Swaps on a helical minibinder for the ESX-1 secretion-associated protein

The target is the ESX-1 secretion-associated protein from Streptosporangiaceae, possibly one domain of it.

Target sequence: MGQDIHVTSKTIADIQRNLREYVIPGLERLKTSVDSTDVPFPGFGTLGVVLIGKYDGIRDDVRAHATEAIDTIEKWIDALETVKKNWRAAEDASTVVYQ

Starting binder, the first parent: MLKDFLMKFLRSFKRSVRDRWDDFEKDGEKDVDNSDDGDGDDDDDDDEKKAGKNLLENFEDKIEKIIDELDEIIEIAKKIL

Structure prediction before any mutation:
Amino acid sequence: MGQDIHVTSKTIADIQRNLREYVIPGLERLKTSVDSTDVPFPGFGTLGVVLIGKYDGIRDDVRAHATEAIDTIEKWIDALETVKKNWRAAEDASTVVYQ
Amino acid sequence: MLKDFLMKFLRSFKRSVRDRWDDFEKDGEKDVDNSDDGDGDDDDDDDEKKAGKNLLENFEDKIEKIIDELDEIIEIAKKIL
């Protein structure tokens, strides 16, 4: 019984909270870490300009991928909201406790 | 399954970062090594190479931190879902 994933409105809310509190903030910190990787220009050295330019490409790719990940996860959270409401309604319909 | 989607997405993200870094590191090390061929002067050429190696190491440290953060997120997702 307890080993199976039992889908309830609470389980869905816990997933939404974990995505909001751990996964999305982790990805936001990732974006901040990428943005903070700028280094002072190394003067007029050709090697430094080339390396920084190549790294900027990686930085942009990581930032874009992290932004896409966050956007996708937020869409999952929104979709889970509908699922959660449906499970909540079913739970309320089966609950015999009145207050 | 949401767990399968999230894990696949995060692992693909991590793989993309590793692949992009491997390409960059390979090119960056090649660029640093090729700066020897300039036959510049001892001090100026060595300083540019040292700066380039320091930049690569700095970039590597930042990428490794990013990969570590992704690994932590992957482990959290694996355990909570």

Every structure and every effect described here is computed from a model of the complex; none is measured in a laboratory.

1. What happens when three residues along the binder's helix 2 change together, L55R/I66V/I76M? Result: the set is predicted to weaken binding, so the parent stays. In the parent, the binder's L55 packs against the target's P42 and L51, I66 against L30 and V34, and I76 against Y22. With the swaps, the model no longer settles on a trustworthy pose, so the new contacts can't be read. R55 probably hurts by bringing a charge to a greasy patch, but the trial can't separate the three.

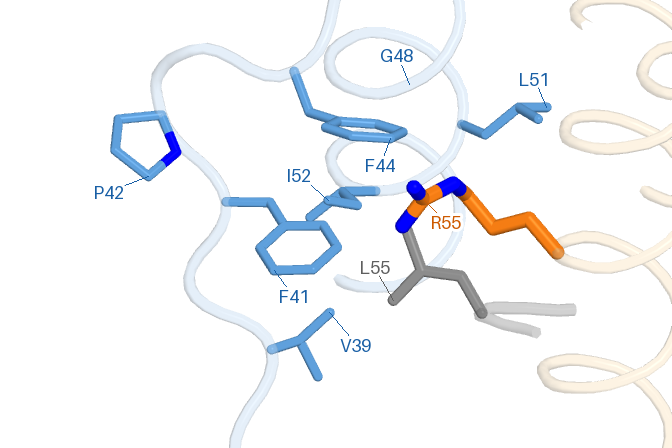
Binder swap L55R near the target's P42, F44 and L51, with the old side chain in gray, the new one in orange and the target's residues in blue. Throughout, dashed lines are the polar contacts of just the one model drawn; a bond that most other predictions lack is treated as absent in the text.

2. How does the binder's helix 2 take a bulkier residue at one position and a charged one at another, G52I/L70R? Result: binding is predicted to weaken strongly, and the parent stays. G52 only grazes the target's L47 and L51, while L70 rests on the target's L30. The model gives no dependable placement for either new side chain. A likely reason is that R70 swaps a greasy partner for L30 for a charged one, though G52I may share the blame.

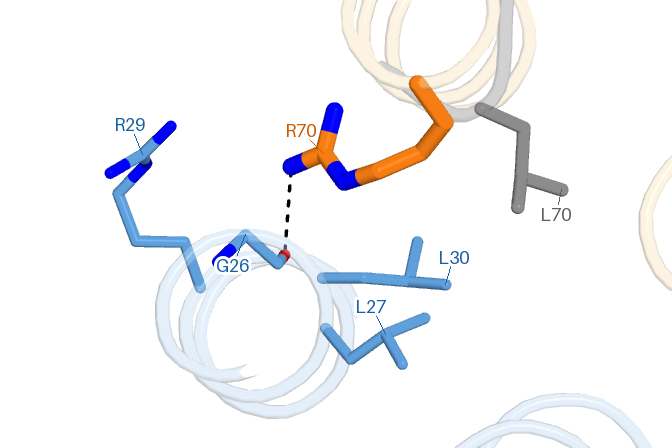
Binder swap L70R beside the target's L27, R29 and L30.

3. What if helix 2 of the binder gains an acid at one position and loses one at another, N58D/E69F? Result: this pair is predicted to weaken binding, leaving the parent in place. N58 has no steady partner on the target, but E69 hydrogen-bonds to the target's S33. The pose of the variant is too uncertain to show what replaces that bond. Phenylalanine's side chain can't form such a bond, which may explain the loss, but N58D is not ruled out.

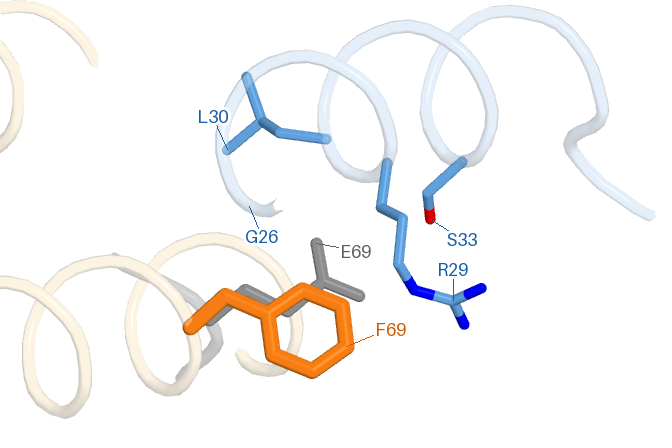
Binder swap E69F near the target's R29, L30 and S33.

4. What does reversing the charge at that same helix 2 position do, with E69K alone? Result: a strong weakening of binding is predicted, and the parent stays. Here the effect belongs to one swap. The parent's E69 hydrogen-bonds to the target's S33; K69 has no pose firm enough to interpret. The target's R29 lies close by and is also positive, so repulsion between like charges is a plausible cause.

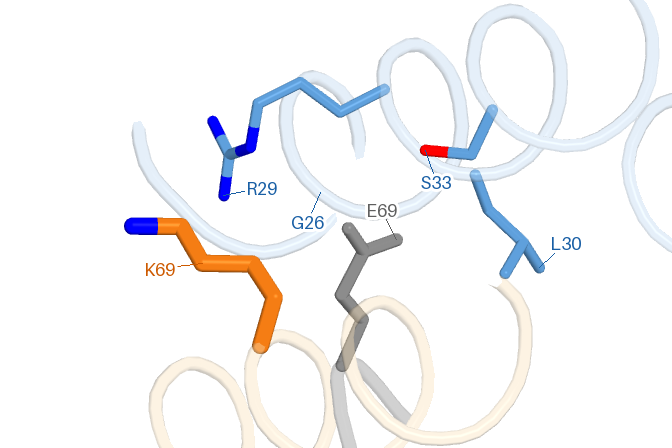
Binder swap E69K laid onto the parent's pose, with the target's R29, L30 and S33.

5. Can helix 1 of the binder trade one greasy residue for another at two positions, L2I/F13M? Result: the prediction is weaker binding, so the parent is kept. The binder's L2 packs on the target's W76 and L80, and F13 sits among L30, V62, H65 and A66. Neither replacement has a pose to rely on. Methionine lacks phenylalanine's aromatic ring, which may matter at position 13, but L2I could contribute as well.

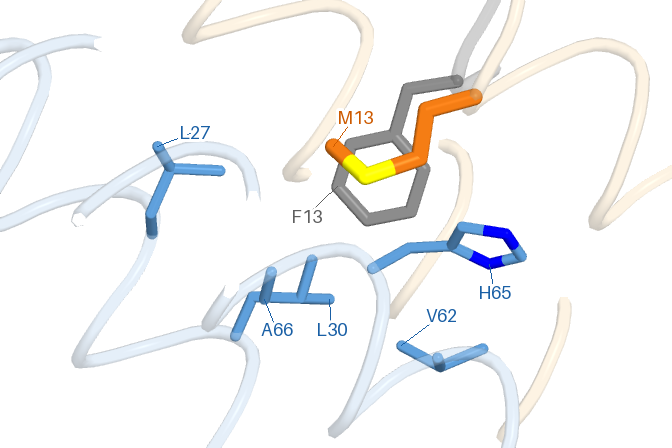
Binder swap F13M among the target's L30, V62, H65 and A66.

6. What follows from trimming a helix 2 side chain of the binder to a single methyl group, I66A? Result: binding is predicted to strengthen, and this variant becomes the new parent. A66 keeps the contact with the target's L30 and gives up the one with V34. Meanwhile the binder's K62 gains a hydrogen bond to the backbone of the target's D35 and packs on D35 and V39. The smaller side chain may leave K62 more room.

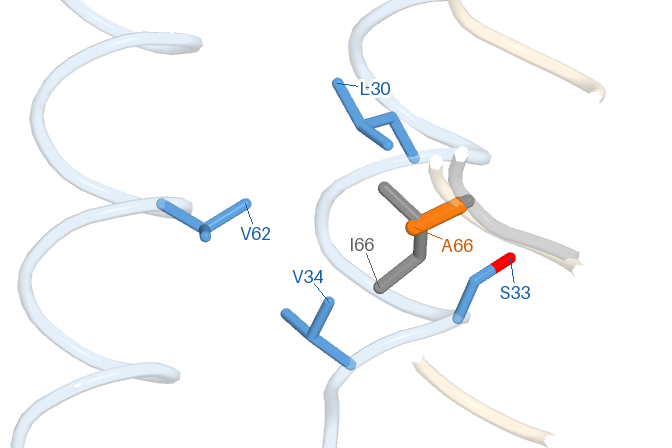
Binder swap I66A near the target's L30 and V34.

7. How do two swaps in the binder's helix 1 and one in helix 2 fare together, L2Q/L6I/L56N? Result: they are predicted to weaken binding strongly, and the parent with A66 stays. In that parent, L2 packs on the target's W76 and L80, L6 on I73 and W76, and L56 on L51. The variant has no pose that can be trusted. Q2 and N56 put polar groups where the target offers greasy surface, a probable cause, but the three swaps can't be ranked.

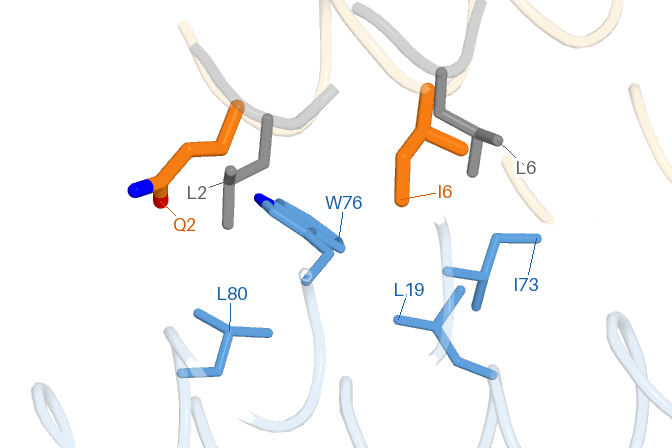
Binder swaps L2Q and L6I around the target's I73, W76 and L80.

8. What if an aromatic residue on the binder's helix 2 becomes an acid while an acid becomes greasy, F59E/E69I? Result: weaker binding is predicted, and the parent stays. F59 packs on the target's V39, L51, I52 and Y55, and E59 keeps only Y55. I69 still packs on the target's R29 and gains L30, but the hydrogen bonds E69 made to S33 and to the backbone of L30 are gone. The binder's E72 picks up a salt bridge with R29, while K62 loses its packing on D35 and V39. An acid is probably a poor filler for the greasy patch around F59, though E69I is part of the result too.

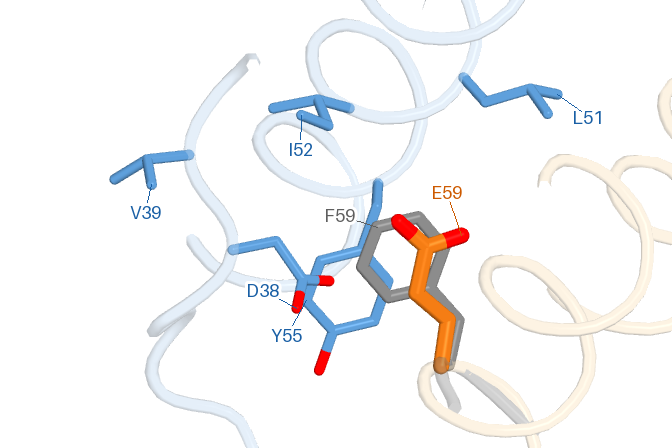
Binder swap F59E near the target's V39, L51, I52 and Y55.

9. Does an aromatic ring suit the start of the binder's helix 1, in L2F? Result: predicted binding stays about the same, so the parent is not replaced. F2 packs on the target's W76 and L80, just as L2 does. Elsewhere, the binder's K62 loses its contact with the target's V39. Both side chains are large and greasy, which probably explains why they are nearly interchangeable here.

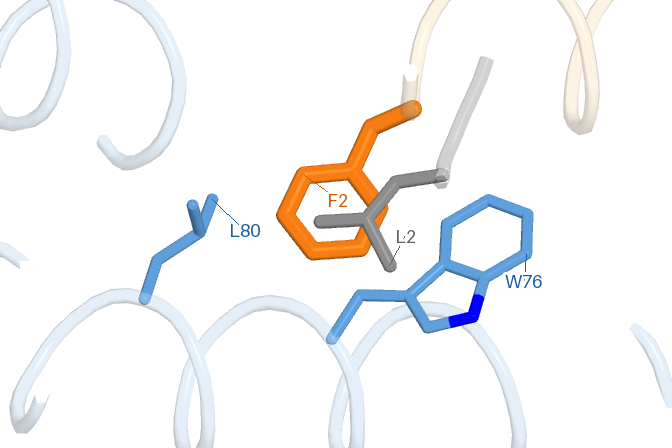
Binder swap L2F against the target's W76 and L80.

10. What do two larger side chains bring to the binder's helix 1 in place of serines, S16R/S35V? Result: the pair is predicted to strengthen binding and becomes the new parent. S16 merely brushes the target's H65, whereas R16 packs on it and hydrogen-bonds to it. S35 has only a marginal contact with the target's L47, and V35 packs on it. The binder's E69 also shifts, giving up its hydrogen bonds to S33 and the backbone of L30 for a salt bridge with the target's R29. Longer or greasier side chains probably reach more of the target, but the gain can't be divided between the swaps.

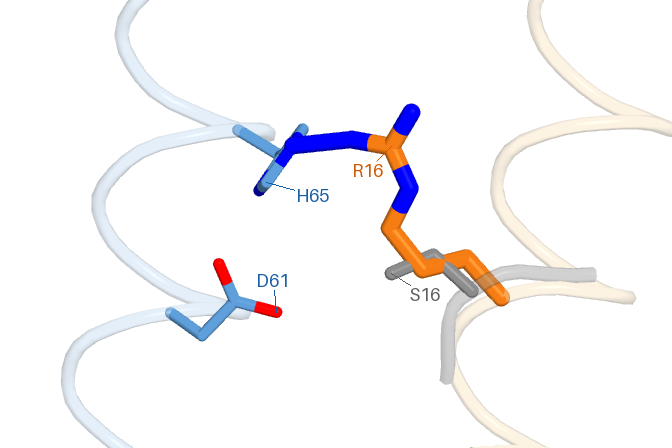
Binder swap S16R beside the target's D61 and H65.

11. Does a positive charge at the binder's first residue matter, in M1R? Result: it is predicted to weaken binding, and the parent stays. Neither M1 nor R1, in the loop ahead of helix 1, holds a steady contact with the target. The contacts offer no explanation for this drop.

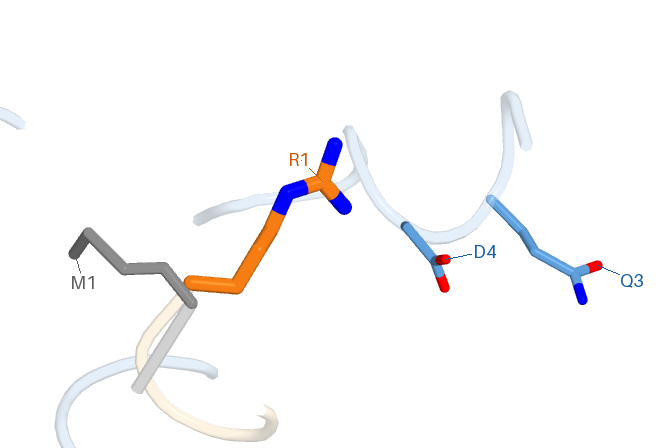
Binder swap M1R with the target's Q3 and D4.

12. How does the binder's helix 2 respond to a long, charged side chain in place of glycine, G52K? Result: weaker binding is the prediction, so the parent remains. K52 does pack on the target's L47, which G52 only skims. In exchange, the binder's E48 loses its hydrogen bond to the backbone of L47, and both E69 and L70 lose their packing on the target's L30. The larger side chain may crowd E48, at a cost its own new contact doesn't repay.

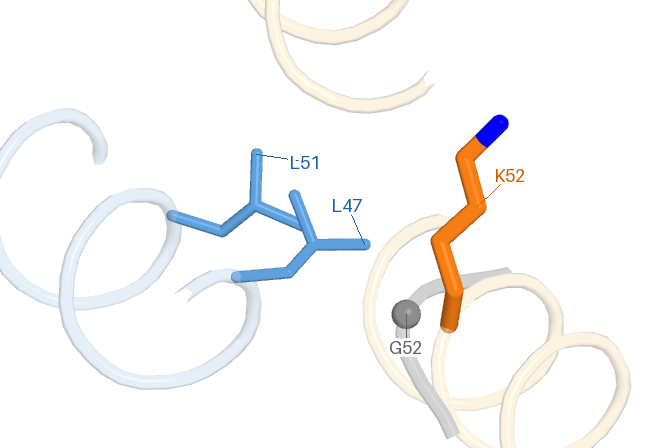
Binder swap G52K near the target's L47 and L51.

13. What comes of reshaping greasy side chains near both ends of the binder, L2M/A77V/I80V? Result: together they are predicted to strengthen binding, giving a new parent. M2 in helix 1 keeps L2's packing on the target's W76. In helix 2, V77 just touches the target's V23, where A77 has no steady contact. V80 keeps the backbone hydrogen bond to N18 and the packing on it, but drops Y22. The binder's F9 now packs on the target's H65, and R16 packs on D61 while losing its hydrogen bond to H65. These changes are mixed, and the contacts don't show which swap helps.

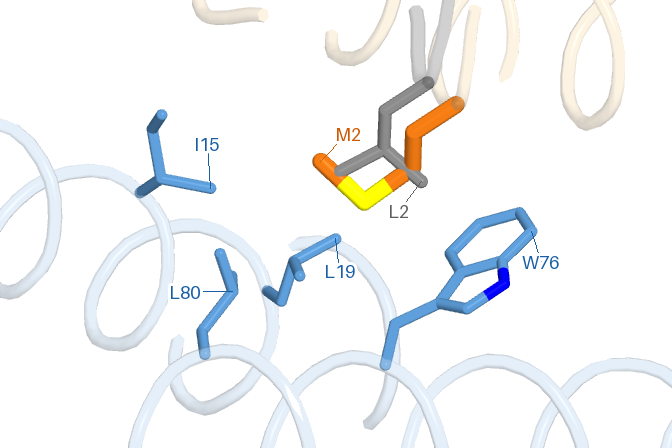
Binder swap L2M near the target's L19, W76 and L80.

14. Can leucine stand in for phenylalanine on the binder's helix 2 while a nearby lysine is shortened, F59L/K79A? Result: predicted binding is about unchanged, and the parent stays. L59 packs on the target's V39, I52 and Y55, while F59 in this parent packs on L51, I52 and Y55. Position 79 has no steady contact before or after. Losses elsewhere, such as the binder's V35 on the target's L47, come with gains, such as W21 on Y55. Leucine is probably large and greasy enough to serve at 59, unless K79A masks a small effect.

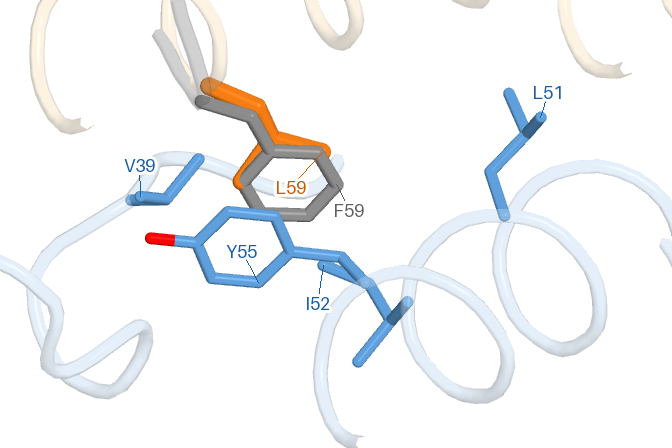
Binder swap F59L with the target's V39, L51, I52 and Y55.

15. And if the same helix 2 position of the binder takes isoleucine, with F59I alone? Result: this swap is predicted to weaken binding, so the parent holds. I59 keeps the target's L51 and Y55 but loses I52. Other binder residues let go too: F24 of Y55, K62 of its hydrogen bond to the backbone of D35, and E69 of its salt bridge with R29. Isoleucine is as greasy as leucine but branches closer to the backbone, so shape may matter here as well as greasiness.

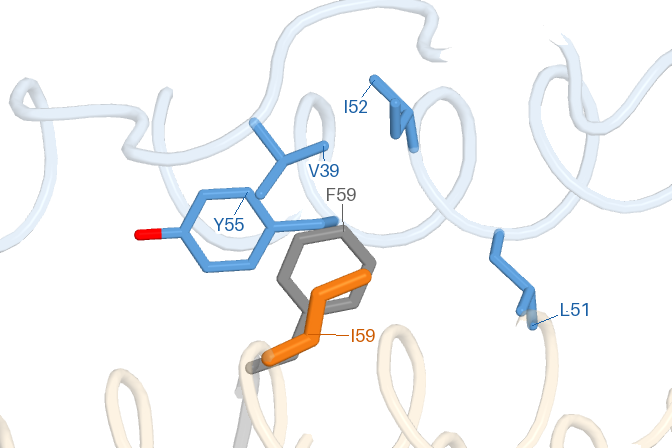
Binder swap F59I with the target's V39, L51, I52 and Y55.

16. What does a larger, aromatic side chain do in the middle of the binder's helix 1, in L10Y? Result: binding is predicted to weaken, and the parent stays. Y10 packs on the target's L27, which L10 barely reaches. However, the binder's F9 loses the target's H65, and L55 loses F44 and I52. The added bulk may disturb its surroundings more than the new contact repays.

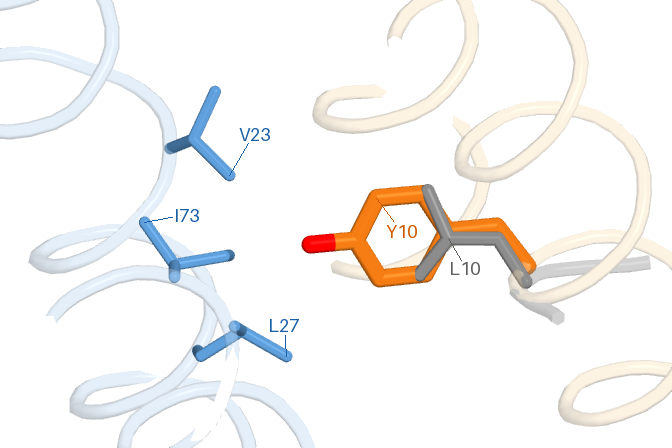
Binder swap L10Y near the target's V23, L27 and I73.

The overall best is the parent set in trial 13, carrying L2M/S16R/S35V/I66A/A77V/I80V. It is predicted to bind far more strongly than the starting design, with a confidently modelled interface.

Final binder: MMKDFLMKFLRSFKRRVRDRWDDFEKDGEKDVDNVDDGDGDDDDDDDEKKAGKNLLENFEDKIEKAIDELDEIIEIVKKVL

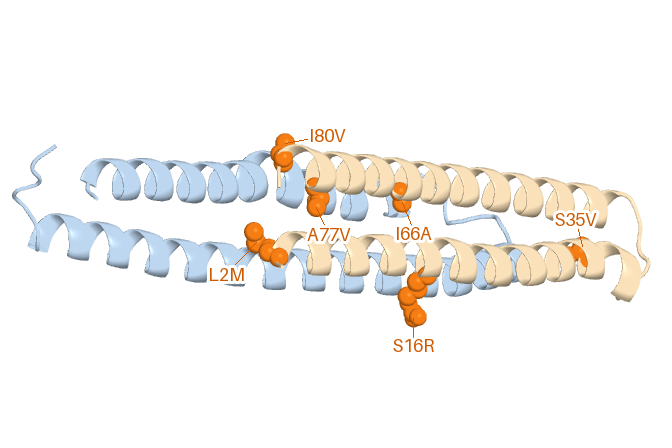
The whole final complex, with the target in pale blue, the binder in pale orange and the side chains that differ from the start as orange spheres.

What this target wants from a binder

The predictions favor a binder with two greasy helix faces, framed by well-placed charges. On helix 1, position 2 needs a sizeable greasy side chain for the target's W76: leucine and phenylalanine score alike, and methionine sits in the best design. F5, L6, F9 and F13 continue that face, and the sets that alter L6 or F13 do worse, though never in isolation. V35 adds greasy contact with the target's L47.

On helix 2, position 59 favors phenylalanine or probably leucine; isoleucine does worse, as does glutamate in a paired trial. L55, L56 and L70 meet greasy target residues, and polar or charged replacements there appear only in losing sets. Position 66 favors small alanine, while K62 beside it reaches the target's D35.

Charge should complement the target. The binder's R16 and R20 face the target's D61, and D31 faces K54. E69 pairs with R29, and every trial that replaces it does worse, with lysine clearly harmful on its own.

Some places are best left alone: glycine at 52, where lysine does worse and isoleucine belongs to a losing pair, leucine at 10, and M1, for reasons the contacts don't reveal. A new contact is no guarantee of a gain, since K52 and Y10 each add one while others nearby or farther off are lost.